Editing a nanobody against PurS

The target was PurS, a subunit of phosphoribosylformylglycinamidine synthase, an enzyme of purine biosynthesis. The site spanned one face of a helix, the neighbouring strands and nearby loops.

Target sequence: MEITVNIFFKEGVLDPQGKAIQKALHSLNFHKVSEVKIAKQIKIKLDEKDKEKAKKEVIQMCEELLVNSVIEDYELVL

Starting nanobody: DVQLVESGGGLVQPGGSLRLSCAASGFTDNLNIMGWFRQAPGKEREFIGAINVVVGTTYYAVSEKGRFTISRDNSKNTLYLQMNSLRPEDTAVYYCAATTIISTGVPYPRLYSYWGQGTLVTVSS

In the starting model, the binder's CDR1 and CDR2 loops met the target helix around Lys55 and Ile59, while CDR3 ran along the target strand from Asp73 to Glu75 and reached Phe8, Lys10 and Glu11. All structures and binding outcomes here were predicted by computer, and none was measured. Each variant was built on, and compared with, the working design, meaning the best one up to that point.

1. V54T, in CDR2, improved predicted binding and was carried forward. Threonine lay against the target's Lys55, Lys56 and Ile59, just as valine had. Its similar shape and added hydroxyl may suit this partly polar surface. Farther away, binder Thr104 gained a hydrogen bond to target Lys10, and binder Tyr108 lost its packing against target Glu11.

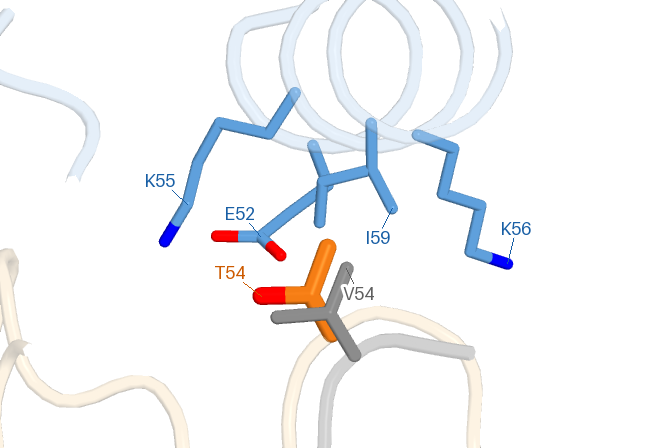
V54T beside target Glu52, Lys55, Lys56 and Ile59, with the old side chain gray, the new one orange and the target's residues blue. These views use one predicted model apiece and draw its polar contacts as dashes; the discussion ignores those that don't recur across predictions.

2. I101R, in CDR3, scored far below the working design and was dropped. Isoleucine had rested against the target's Phe8 and Asp73; with arginine, the model could not place the binder reliably. A long, charged side chain may be a poor substitute for compact hydrophobic packing here.

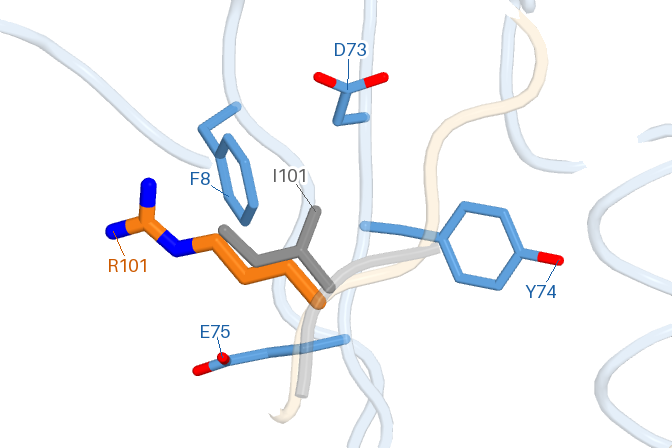
I101R with target Phe8, Asp73, Tyr74 and Glu75.

3. T54P, in CDR2, left predicted binding essentially unchanged, so Thr54 stayed. Proline kept the contact with target Ile59 but gave up those with Lys55 and Lys56, suggesting that neither the hydroxyl nor the packing against the lysines was indispensable.

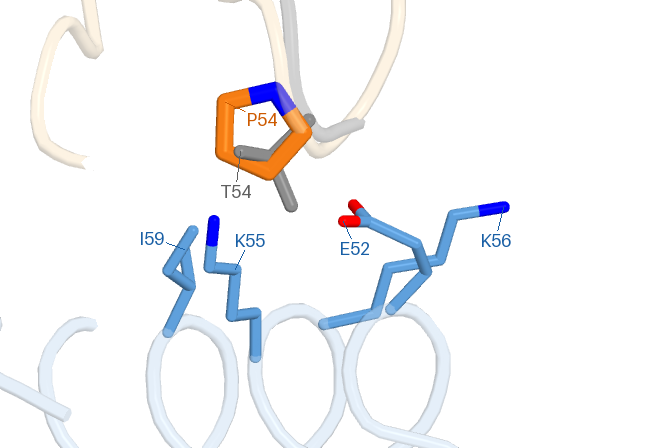
T54P near target Glu52, Lys55, Lys56 and Ile59.

4. I102S/G105E, both in CDR3, scored about level with the working design and was not kept. Ser102 lost isoleucine's contact with target Ile59 but still lay against target Tyr74, with their backbone-to-backbone hydrogen bond intact. Glu105, like the glycine before it, only grazed target Lys10. Binder Asn30 also picked up a hydrogen bond to the backbone of target Leu78.

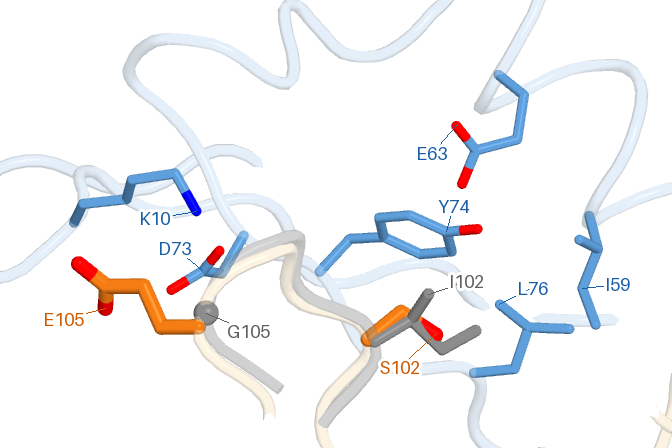
I102S/G105E among target Lys10, Ile59, Glu63, Asp73, Tyr74 and Leu76.

5. G105D/R110S, both in CDR3, was expected to enhance affinity, and both edits joined the working design. Where glycine had hardly reached target Lys10, Asp105 formed a salt bridge with it, despite sitting near the like charge of target Asp73. Ser110 gave up arginine's salt bridge to target Glu11 and made no lasting contact. The new bridge plausibly drove the gain, but neither edit was tested alone.

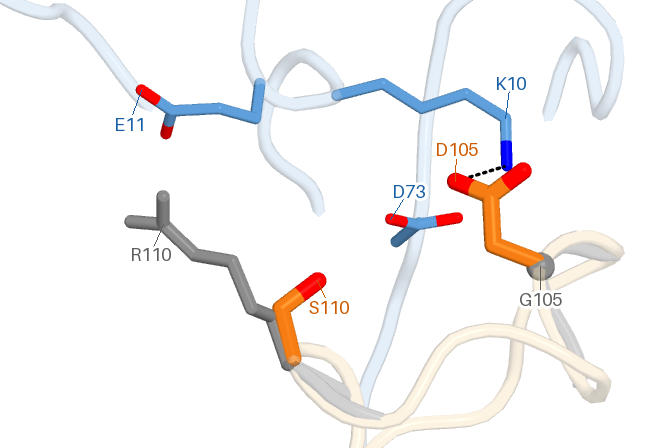
G105D/R110S with target Lys10, Glu11 and Asp73.

6. S103W, in CDR3, made the nanobody much less likely to bind, by the model, and was discarded. Serine had hydrogen-bonded to the target's Lys10 and Asp73 while nestling against the latter. Tryptophan yielded no dependable complex, probably because its large ring could not reproduce those close polar contacts.

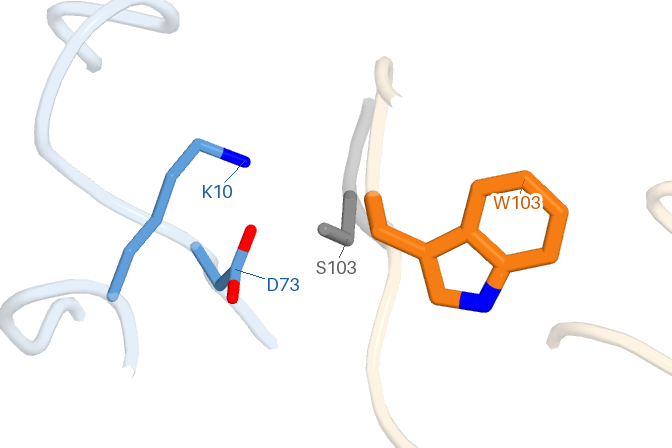
S103W beside target Lys10 and Asp73.

7. I102G, in CDR3, made no appreciable difference to predicted binding, and Ile102 was retained. Glycine lost the packing against target Ile59 and Tyr74 but preserved the backbone hydrogen bond to Tyr74, while binder Thr100 gained packing against target Glu75. The backbone therefore seemed to matter more here than the side chain.

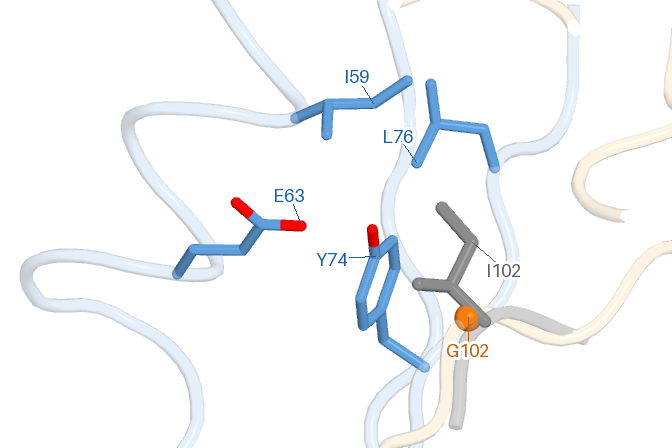
I102G with target Ile59, Glu63, Tyr74 and Leu76.

8. I101R/I102W, in CDR3, sharply reduced predicted binding and was rejected. The two isoleucines had covered the target's Phe8, Asp73, Ile59 and Tyr74, and no trustworthy binding arrangement emerged after their replacement. I101R had done similar damage alone, so the effect of tryptophan could not be judged.

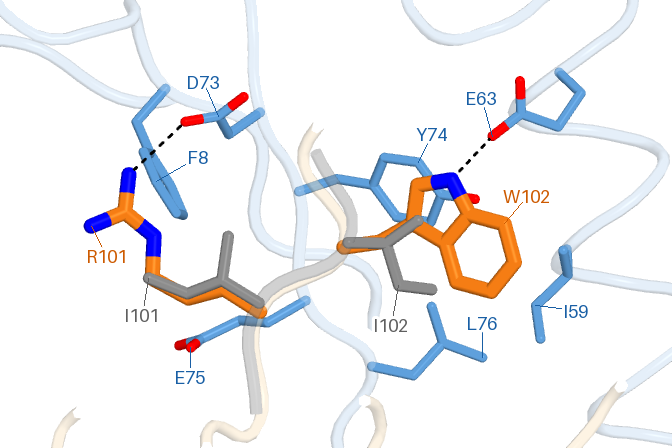
I101R/I102W among target Phe8, Ile59, Glu63 and Asp73 to Leu76.

9. T54Y/I102K, in CDR2 and CDR3, scored far below the working design and was set aside. Tyr54 hydrogen-bonded to and leaned on target Lys55 but lost Lys56 and Ile59, and binder Val55 also came away from Ile59. Lys102 kept isoleucine's contacts and added target Leu76. Either a bulky ring loosening CDR2 or a charge among hydrophobic residues could have been responsible.

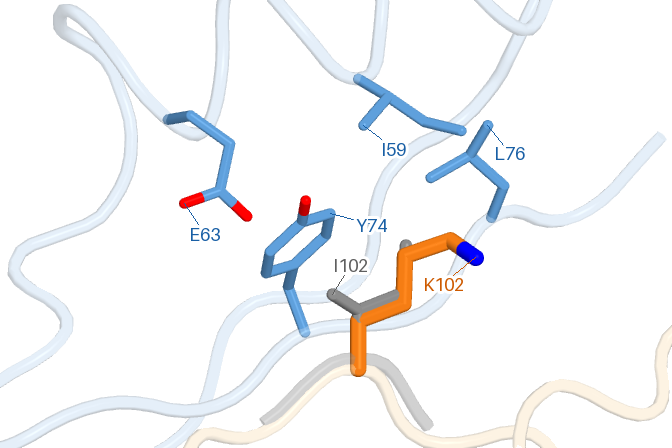
I102K near target Ile59, Glu63, Tyr74 and Leu76.

10. S103F, in CDR3, was expected to reduce affinity greatly and was not adopted. As with tryptophan, the model found no convincing placement for the binder. Phenylalanine adds bulk and has no side-chain group to replace serine's hydrogen bonds to target Lys10 and Asp73, which likely accounted for the loss.

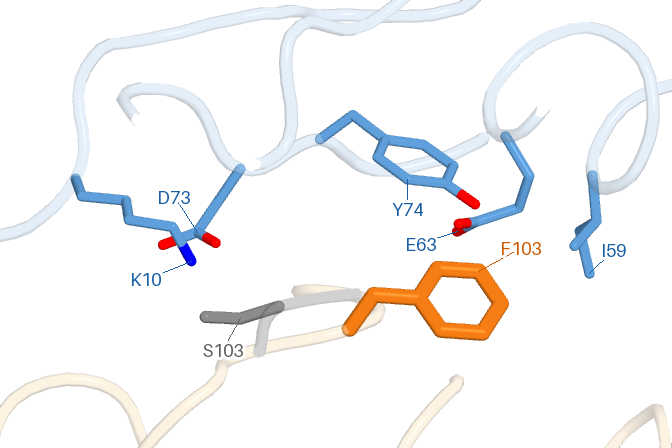
S103F with target Lys10, Ile59, Glu63, Asp73 and Tyr74.

11. N30Q/T54M, in CDR1 and CDR2, reduced predicted binding, and neither edit was kept. Gln30, like asparagine, only skimmed target Leu76 to Leu78, now brushing Lys55 too. Met54 held on to target Lys55 and Ile59 but traded Lys56 for Glu52. Binder Thr104 gained a hydrogen bond to the backbone of target Ser69, and binder Asp105 settled against target Lys10. These contacts did not explain the decline.

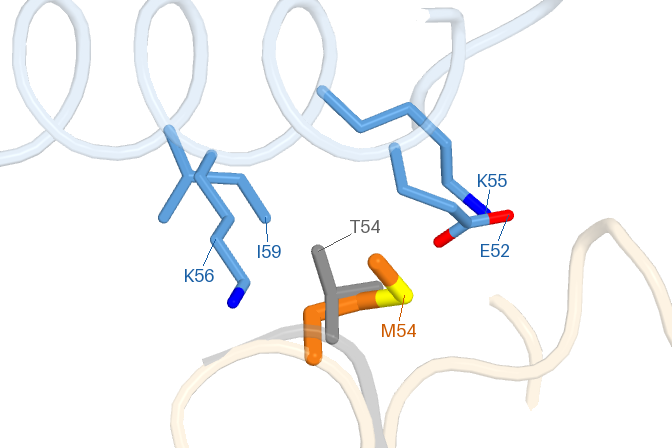
T54M beside target Glu52, Lys55, Lys56 and Ile59.

12. T54D/I101Y, in CDR2 and CDR3, left the design far less likely to bind, by the model, and was dropped. Asp54 exchanged threonine's packing for a salt bridge to target Lys55. Binder Asp29 lost its backbone hydrogen bond to that lysine, and binder Val55 lost target Ile59. Tyr101 kept target Phe8 but shifted from Asp73 to Glu75, while binder Asp105 added packing against target Lys10. A looser fit on the helix may have outweighed the new bridge, though either edit could have contributed.

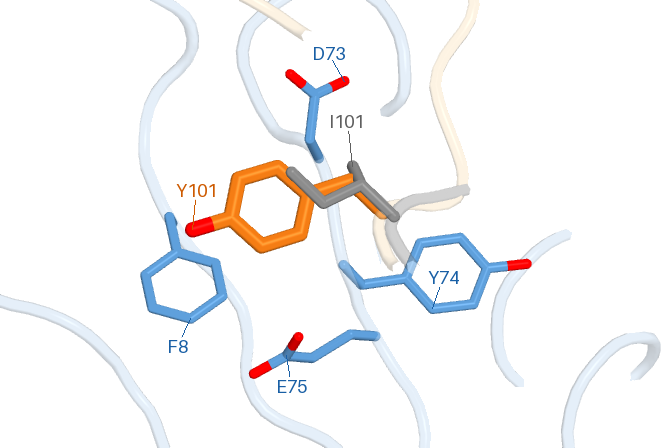
I101Y near target Phe8, Asp73, Tyr74 and Glu75.

13. S103A, in CDR3, greatly reduced predicted binding, so Ser103 stayed. Alanine still touched target Asp73, but the hydrogen bonds to Lys10 and Asp73 were gone. Because this edit removed only a hydroxyl, it pointed to those bonds as the key feature and suggested that the aromatic replacements had suffered from more than bulk.

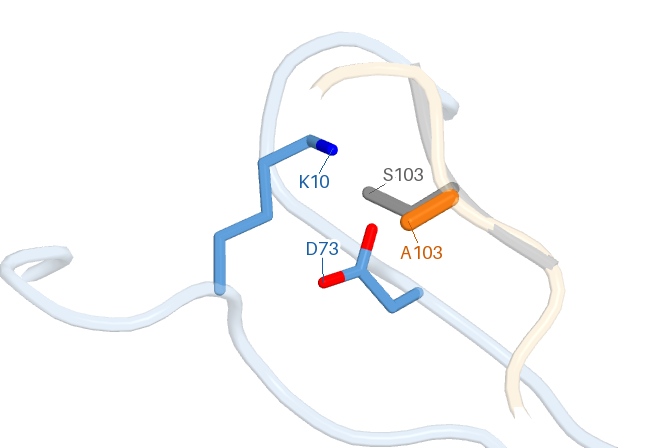
S103A with target Lys10 and Asp73.

14. I101L, in CDR3, scored below the working design and was not retained. Leucine remained against target Phe8 but contacted Glu75 in place of Asp73. Since leucine and isoleucine are alike in size and hydrophobicity, the preference probably reflected shape, with isoleucine branching closer to the backbone.

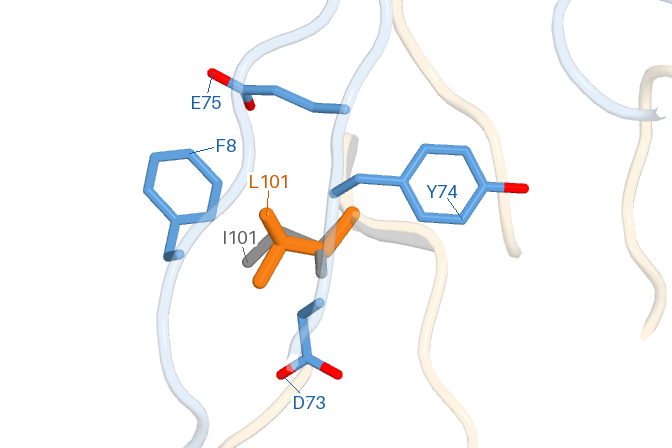
I101L beside target Phe8, Asp73, Tyr74 and Glu75.

15. N32G, in CDR1, greatly improved predicted binding and entered the working design. Asparagine had made only glancing contact with target Ile59 and Leu76. Glycine made no consistent contact, but binder Asn30 gained a hydrogen bond to the backbone of target Leu78. Extra room or backbone freedom may have let the loop settle better. The same bond had appeared in variant 4 without a net benefit, so it was perhaps only part of the explanation.

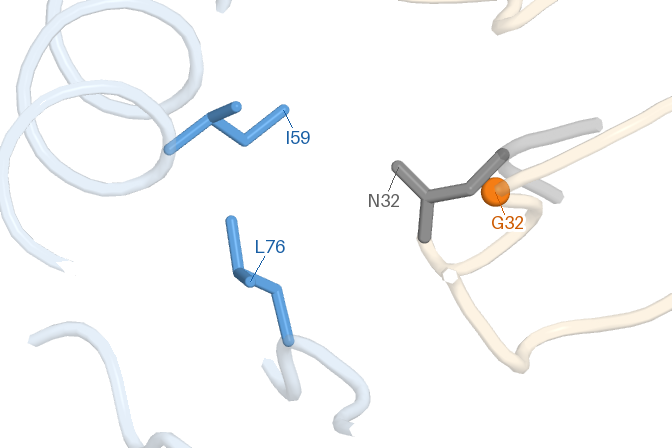
N32G near target Ile59 and Leu76.

16. T100L/S103W, both in CDR3, was expected to reduce affinity severely and was discarded. The edits removed the hydroxyls that had linked Thr100 to target Glu75 and Ser103 to target Lys10 and Asp73, and the binder's position became uncertain. S103W had been similarly harmful by itself, leaving the effect of T100L unresolved.

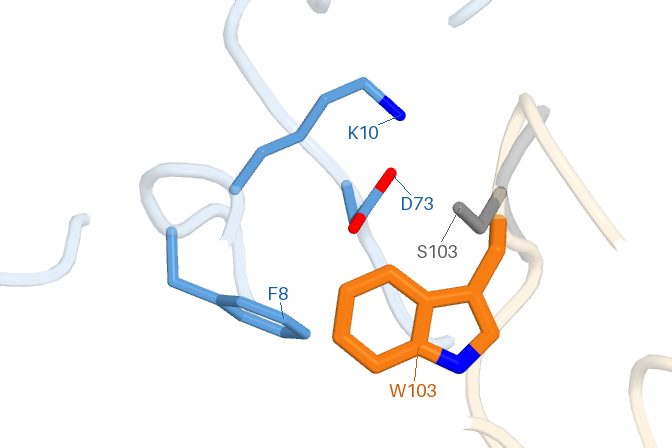
S103W, laid onto the earlier design's pose, with target Phe8, Lys10 and Asp73.

The best design overall was variant 15, carrying N32G/V54T/G105D/R110S. It scored far above the starting nanobody, and its interface was predicted with confidence.

Final sequence: DVQLVESGGGLVQPGGSLRLSCAASGFTDNLGIMGWFRQAPGKEREFIGAINVTVGTTYYAVSEKGRFTISRDNSKNTLYLQMNSLRPEDTAVYYCAATTIISTDVPYPSLYSYWGQGTLVTVSS

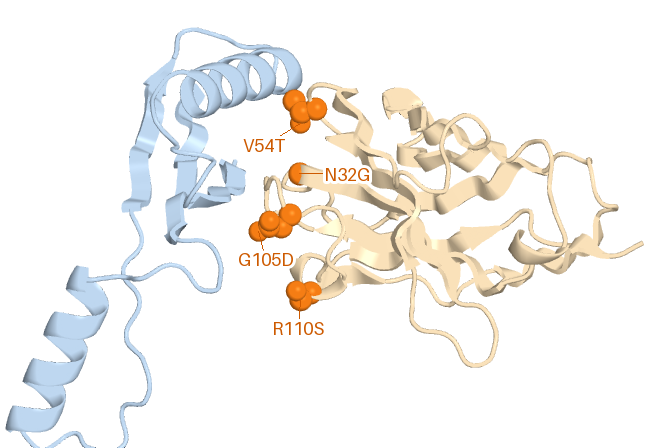
The whole final complex, with the target pale blue, the binder pale orange and the side chains that differ from the start as orange spheres.

Taken together, the predictions favored a CDR3 that followed the target strand and engaged the target's Lys10 and Asp73 through short polar side chains. Binder Ser103 was the clearest requirement, since alanine and aromatic replacements all fared far worse. Binder Thr104 and Asp105 added a hydrogen bond and a salt bridge to target Lys10, though Asp105 was only introduced together with Ser110, and binder Thr100 hydrogen-bonded to target Glu75. Binder position 101 preferred isoleucine against target Phe8, whereas position 102 tolerated small residues that kept its backbone bond to target Tyr74.

On the helix side, the model favored a compact, uncharged residue such as threonine or proline at binder position 54, sitting with Val55 against target Ile59. In CDR1 it favored glycine at 32, with binder Asp29 engaging target Lys51 and Lys55, and binder Asn30 reaching target Leu78. The predictions argued against removing the hydroxyl at binder position 103 or placing arginine or leucine at 101. Large or charged residues at 54 and 102, and tyrosine at 101, also looked unfavorable, although that evidence came only from paired edits.